Biochemist: The target is bacterial N5-carboxyaminoimidazole ribonucleotide mutase.

Target sequence: MSVYVVIGSKHDFSYALKCIELLDKFGIQHRLFIASAHRTPEKIDEILHLVKENHIQVLIAMAGYAAHLPGVLAARALCPVIGVPLDSSSLLGLDALFSIVQMPAGIPCACVGIGESGAKNAAILAAEILALQNSQLQERIKAYREEMKEAVIQANREIAP

Starting minibinder sequence: MTPTERRIIALKIEIRGIQNEMKAGLEASKDDPTNEEANRRTAAAVLLYNAVYAQLHEARADLAEERRRAQ

In silico complex, binder last:
């Protein structure tokens, strides 16, 4: 089971690292690509060829500004594309958010929250999609949710008198 | 520790080094966006990350199979 992670610029690496850390925690194989919808259309073609050739089940695409990358991938890929709007511009990610969610009818692109939390949630959503056919992955997601619950319980203990 | 477990540890260390090289290239590119050497190293680090991670994934699969056979 494999996920491709595509970022629009090398400057987005810190978001990609948050995403691939979680993908690795779930045991999900992944590859990282840098591609621009406008500047490197040949790289987009290469990625989409590899998606078909390797039967990739989910794409995660991260872009800031007027984020066209997720939509370009969603228009051509036959697997789900999860868009991560990045807060790189003076619009704090709203421009990226609207670029991703305003896809025409028939060509959906999923969208998560802006920035680092979105990058993490994209990995979790990809894991949930893959877990529909993988019970071991489903158990890892359940264990992750128990870890988060325990962290909240522990935080309450630390502030108790 | 098994040879496969040692290989997994070595691959994890290598991945951390690659990630640090990516971060260093970004900092150098901030100070001088025309720094072709820093940009080349960052691009090479992305390609190397994909290759080394594929080896880590394969080594983890090998370890799981070794443990299954030992049961």
């Amino acid at each position: 089971m494999s996920v491709y992670v595509v970022i629009g610029s090398k400057h987005d690496f810190s978001y990609a690292l948050k995403c691939i850390e979680l993908l690795d925690k779930f045991g999900i194989q992944h590859r990282l690509f840098i591609a621009s919808a406008h500047r490197t259309p040949e790289k987009i073609d290469e990625i989409l060829h590899l998606v078909k050739e390797n039967h990739i089940q989910v794409l995660i695409a991260m872009a800031g500004y007027a984020a066209h990358l997720p939509g370009v991938l969603a228009a051509r890929a036959l697997c789900p594309v999860i868009g991560v709007p990045l807060d790189s511009s003076s619009l704090l990610g709203l421009d990226a958010l609207f670029s991703i969610v305003q896809m025409p009818a028939g060509i959906p692109c999923a969208c998560v929250g802006i920035g680092e939390s979105g990058a993490k949630n994209a990995a979790i959503l990809a894991a949930e999609i893959l877990a529909l056919q993988n019970s071991q992955l489903q158990e890892r997601i359940k264990a992750y949710r128990e870890e988060m619950k325990e962290a909240v319980i522990q935080a309450n203990r630390e502030i108790a008198p | 520790m098994t040879p496969t477990e040692r290989r997994i540890i070595a691959l994890k260390i290598e991945i951390r080094g690659i990630q640090n090289e990516m971060k260093a290239g970004l900092e150098a590119s901030k100070d001088d966006p025309t720094n072709e050497e820093a940009n080349r190293r960052t691009a090479a680090a992305v390609l190397l990350y994909n290759a080394v991670y594929a080896q880590l994934h394969e080594a983890r699969a090998d370890l799981a199979e070794e443990r299954r056979r030992a049961q």

Structural biologist: All structures and binding changes here are computed predictions, not laboratory measurements.

Biochemist: What does Asn50His + Arg60Phe do in the binder's second helix?

Structural biologist: Predicted binding is weaker than for the starting design, which remains the current lead. A small amide becomes an imidazole ring, and a positive side chain becomes a hydrophobic aromatic one. Neither design is placed reliably on the target, so contacts cannot explain the loss.

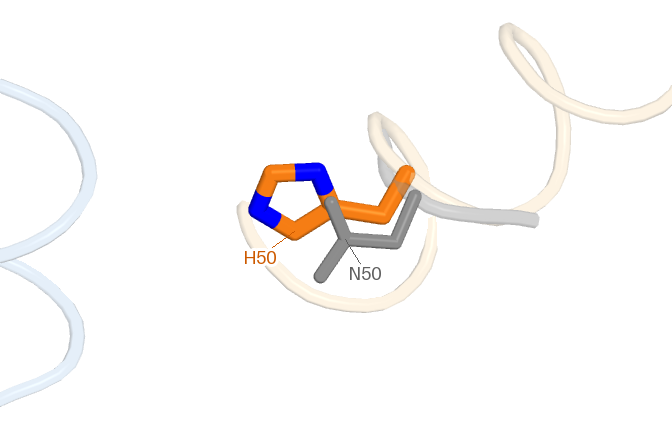
Asn50His with the old binder overlaid on the new pose, the old side chain gray and the new one orange; target residues, blue in close-ups, are too distant to appear here. Each close-up shows one of several predicted models, with close polar atoms joined by dashes; the description keeps to bonds found in a majority of the models.

Biochemist: How about Val46Glu + Tyr53Asn, in the same helix?

Structural biologist: That design underperforms the current lead in silico. Both substitutions trade nonpolar surface for polar groups, which are generally harder to bury. That may be the cost, but the binding geometry is uncertain and the two effects cannot be separated.

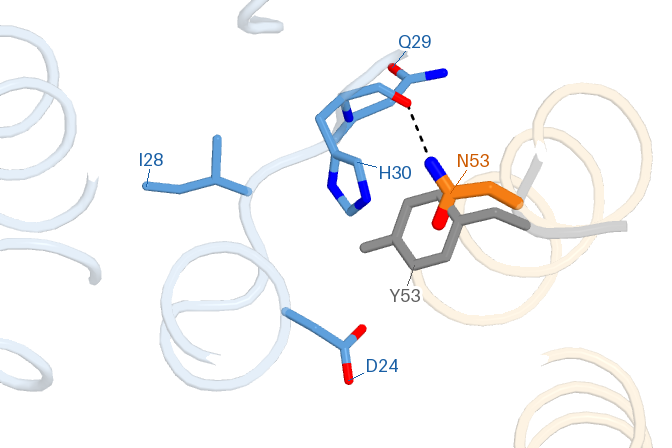
The binder's Tyr53Asn substitution, with target Asp24, Ile28, Gln29 and His30.

Biochemist: And His57Tyr alone?

Structural biologist: Predicted binding is essentially unchanged, so the substitution is not kept. It puts a larger aromatic ring farther along the second helix, and the binder still has no dependable position on the target.

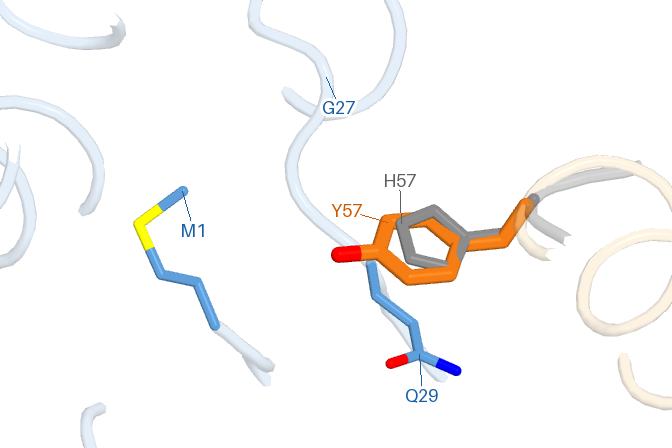
His57Tyr on the binder, shown with target Met1, Gly27 and Gln29.

Biochemist: What happens with Asn50Asp?

Structural biologist: It is expected to reduce affinity. Aspartate has nearly the shape of asparagine, but carries a negative charge and lacks the amide's hydrogen bond donor. Either difference could matter, though the modelled complexes are too uncertain to say which.

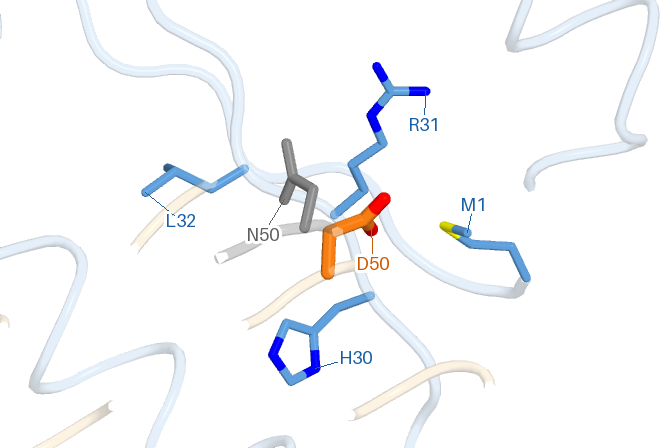
Asn50Asp on the binder, with target Met1, His30, Arg31 and Leu32.

Biochemist: What about the combination Tyr49Ser + His57Tyr?

Structural biologist: The pair is predicted to destabilize the complex. Since His57Tyr alone makes little difference, the likely cause is Tyr49Ser, which strips a broad aromatic ring from the second helix. There are no trustworthy contacts to compare.

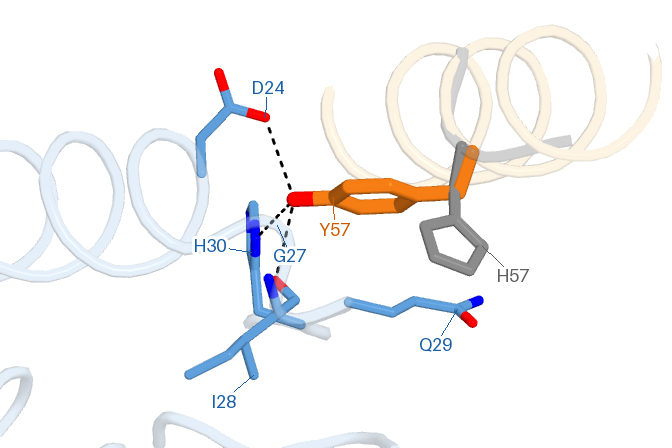
The binder's His57Tyr substitution, with target Asp24, Gly27, Ile28, Gln29 and His30.

Biochemist: How does Asn35Asp + Tyr53His fare?

Structural biologist: It comes out about level with the current lead in silico and is set aside. The binder's connecting loop gains a negative charge, while its position 53 keeps a ring, although a smaller one. Where the binder sits remains unresolved.

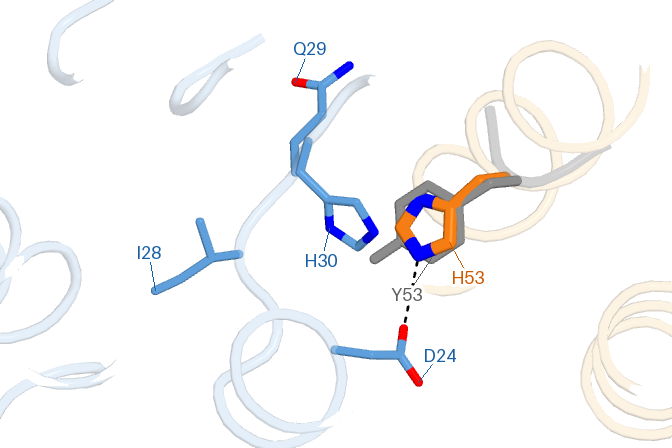
Tyr53His on the binder, alongside target Asp24, Ile28, Gln29 and His30.

Biochemist: And Leu26Lys + Arg60Ala?

Structural biologist: Predicted binding is weaker, so the starting design stays. The first helix exchanges a hydrophobic side chain for a positive one, and the second loses a long positive side chain. Without a credible docked arrangement, I cannot trace the result to either.

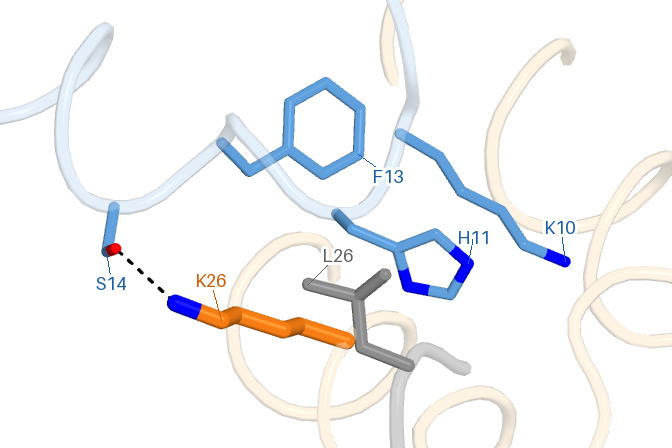
The binder's Leu26Lys substitution, with target Lys10, His11, Phe13 and Ser14.

Biochemist: What does Thr42Phe do?

Structural biologist: It is expected to enhance affinity greatly, and this design becomes the current lead. The binder now takes a defined position, with its Phe42, on the second helix, nestled against target Lys10, Phe13 and Ile34. An aromatic ring, a branched hydrocarbon and the carbon stem of a lysine make good surroundings for a phenyl group. My inference is that phenylalanine anchors the binder on a patch that threonine is too short and polar to cover.

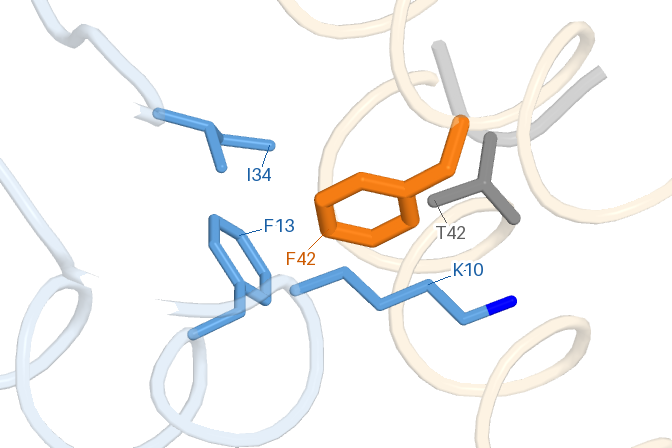
Thr42Phe on the binder, with target Lys10, Phe13 and Ile34.

Biochemist: On that background, what about Leu26Ala?

Structural biologist: Predicted binding is stronger, and the substitution is carried forward. Leucine at this first-helix position rests against target Lys10, His11 and Phe13, whereas alanine only grazes them. Reduced contact does not itself explain a gain. Possibly leucine crowds this stretch of the target, and alanine, which also favors helix formation, lets the binder settle more comfortably.

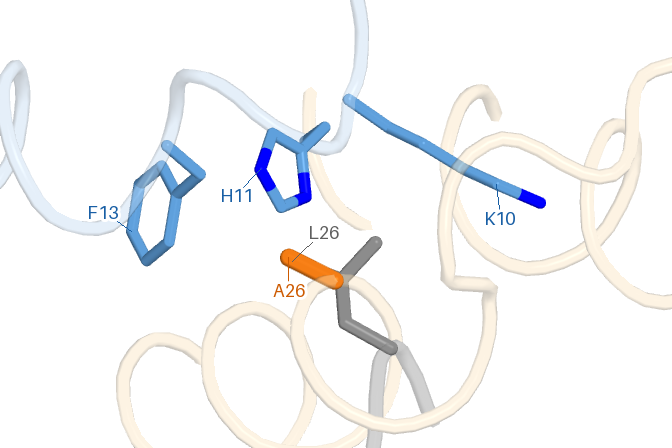
Leu26Ala on the binder, beside target Lys10, His11 and Phe13.

Biochemist: What comes of Asp31Pro in the binder's loop?

Structural biologist: Expected affinity is about the same, and the current lead stands. Proline restricts the backbone and removes a charge, but neither residue makes lasting contact with the target, which fits the lack of effect.

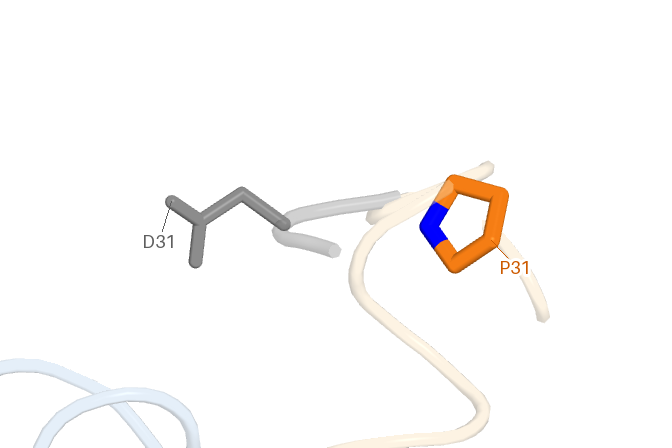
Asp31Pro with the old binder overlaid on the new pose and no target residue near enough to draw.

Biochemist: How about Thr34Asp + His57Val?

Structural biologist: Together they are predicted to stabilize the complex, and both enter the current lead. In the binder's loop, Thr34 has no consistent partner, while Asp34 forms a salt bridge with target Arg39. On the second helix, valine lies against target Gln29, as histidine does.

Other contacts shift too. Binder Ala26, Phe42 and Tyr49 gain packing against target Lys10, Ile7 and Leu32, respectively. Binder Tyr49 leaves target Ile20, and binder Tyr53 loses its hydrogen bond and packing with target Asp24. The new charge pair is a plausible contributor, but neither substitution is isolated, and the broader rearrangement may matter as much.

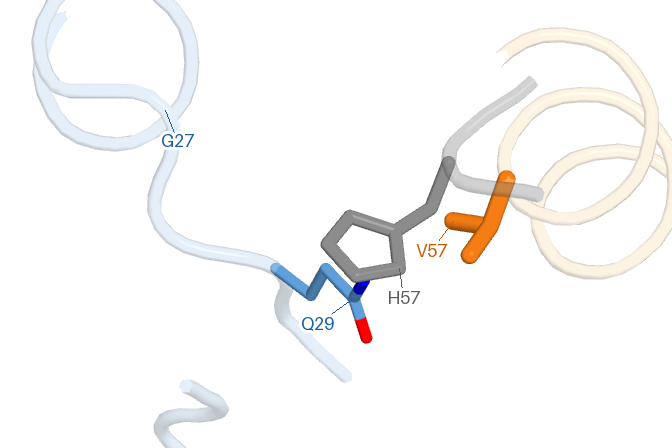
The binder's His57Val substitution, with target Gly27 and Gln29.

Biochemist: What is the result of Ile15Val + Ala26Glu?

Structural biologist: The design underperforms in silico and is dropped. Binder position 15, in the first helix, has no persistent target contact with either side chain. Binder Ala26 touches target Lys10 and hydrogen bonds through its backbone to target His11. Glutamate instead lies along target His11, Phe13 and Ser14, hydrogen bonding to that serine's side chain and backbone.

Binder Ser29 also picks up packing with target Lys10 and a hydrogen bond to target His11. However, the salt bridge to target Arg39 disappears, as does the contact between binder Phe42 and target Ile7. Accommodating glutamate may disturb more valuable interactions, although Ile15Val could contribute.

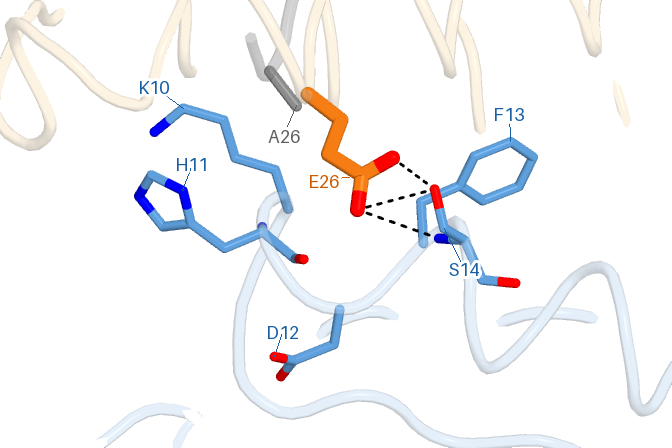
Ala26Glu on the binder, with target Lys10, His11, Asp12, Phe13 and Ser14.

Biochemist: And Lys23Leu + Gly25Ile, both in the first helix?

Structural biologist: This design outperforms the current lead in silico and replaces it. Binder Lys23 contacts target Phe13 and Leu17, while leucine sits against target Phe13 and Ser14. Binder Gly25 has no regular partner, and isoleucine just brushes target Lys10. The backbone of binder Pro33 also gains a hydrogen bond to that lysine.

Leucine may suit the aromatic surface better than a charged residue does, and replacing glycine may steady the helix. Since they arrive together, neither can take sole credit.

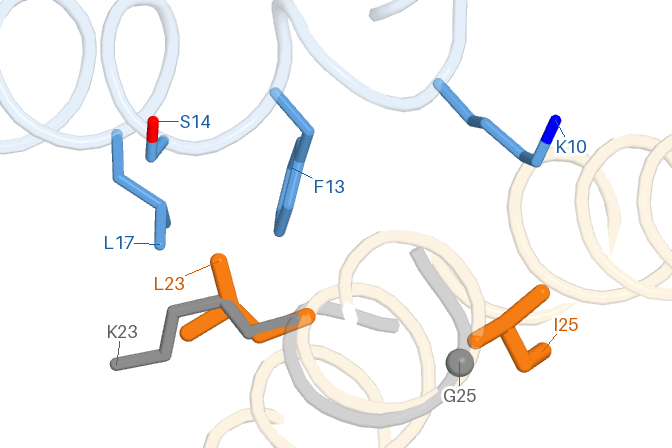
Lys23Leu + Gly25Ile on the binder, with target Lys10, Phe13, Ser14 and Leu17.

Biochemist: What does Asn39Val + Asn50Gln do?

Structural biologist: This second-helix pair is expected to reduce affinity and is not retained. Binder Asn39 hydrogen bonds to target Lys10, whereas valine's side chain cannot and hardly reaches it. Binder Gln50 preserves asparagine's packing against target Arg31 and Leu32 and its hydrogen bond to that leucine's backbone. Meanwhile, binder Tyr53 loses contact with target Gln29. The cost could come from the missing bond to lysine, from fitting in a longer amide, or from both.

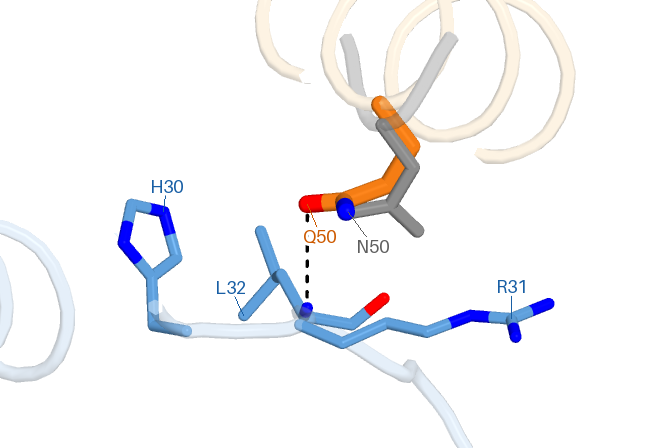
The binder's Asn50Gln substitution, with target His30, Arg31 and Leu32.

Biochemist: How does Ser29Asp compare?

Structural biologist: Predicted binding hardly changes, so serine stays. At this first-helix position, a hydrogen bond to target Lys10 gives way to a salt bridge and packing with it, plus a backbone hydrogen bond to target His11. Binder Ala26 gains contact with that histidine too. The added interactions bring no clear benefit, perhaps because stripping water from the charges offsets their attraction.

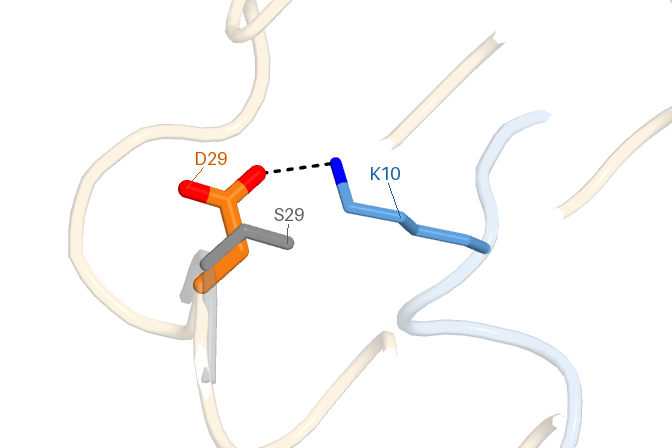
Ser29Asp on the binder, next to target Lys10.

Biochemist: And Ala26Trp + Pro33Tyr?

Structural biologist: They are predicted to destabilize the complex, and the current lead is unchanged. Binder Trp26 reaches target His11 as well as Lys10, which alanine already contacts. In the binder's loop, Tyr33 leans on target His11, but the backbone hydrogen bond that proline makes to target Lys10 is gone. Binder Ser29 loses its bond to that lysine too. The large rings may disrupt this polar network, though their separate effects are unknown.

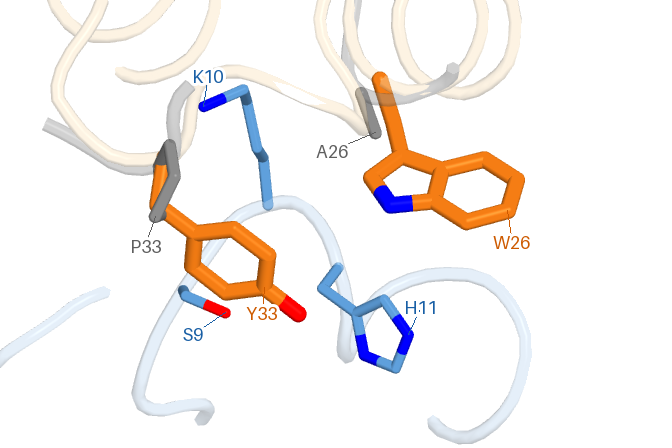
Ala26Trp + Pro33Tyr on the binder, with target Ser9, Lys10 and His11.

Biochemist: Which design ranks highest overall?

Structural biologist: The one carrying Lys23Leu + Gly25Ile + Leu26Ala + Thr34Asp + Thr42Phe + His57Val. Its predicted binding is far stronger than the starting design's, and its interface is modelled with confidence.

Its sequence is: MTPTERRIIALKIEIRGIQNEMLAIAEASKDDPDNEEANRRFAAAVLLYNAVYAQLVEARADLAEERRRAQ

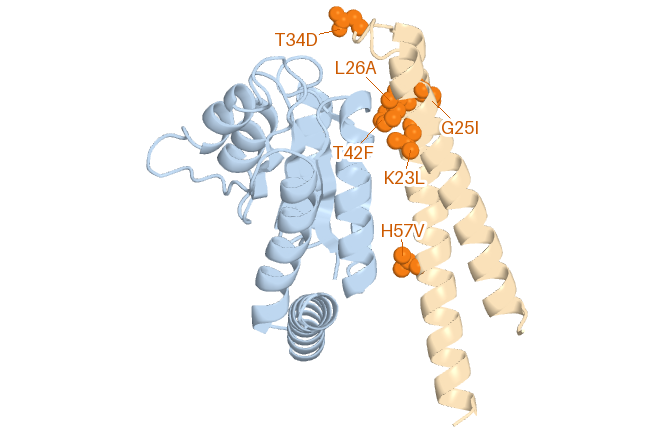
The whole final complex, with the target pale blue, the binder pale orange and side chains that differ from the start as orange spheres.

Biochemist: So what does this target want from a binder?

Structural biologist: The predictions favor, most clearly, a hydrophobic anchor: binder Phe42 against target Ile7, Lys10, Phe13 and Ile34. Binder Gln19, Met22 and Leu23 add cover over target Phe13, while binder position 26 does best as a small alanine. Around that patch, they favor hydrogen bonds to target Lys10 from binder Ser29, Asn39 and the Pro33 backbone. The top design also pairs binder Asp34 with target Arg39, though that benefit is not isolated.

Along the second helix, the favored arrangement sets binder Val46 and Tyr49 against target Leu32, with the neutral amide of binder Asn50 bonding to that leucine's backbone. Binder Tyr49 and Tyr53 hydrogen bond to target His30, binder Tyr53 and Val57 meet target Gln29, and binder Arg60 forms a salt bridge with target Asp24.

On the binder, the predictions argue against aspartate at position 50 and serine at 49. More tentatively, because the evidence comes from paired substitutions, they disfavor bulky or charged residues at 26, removing Arg60, and giving up hydrogen bonds to target Lys10 in exchange for more contact nearby.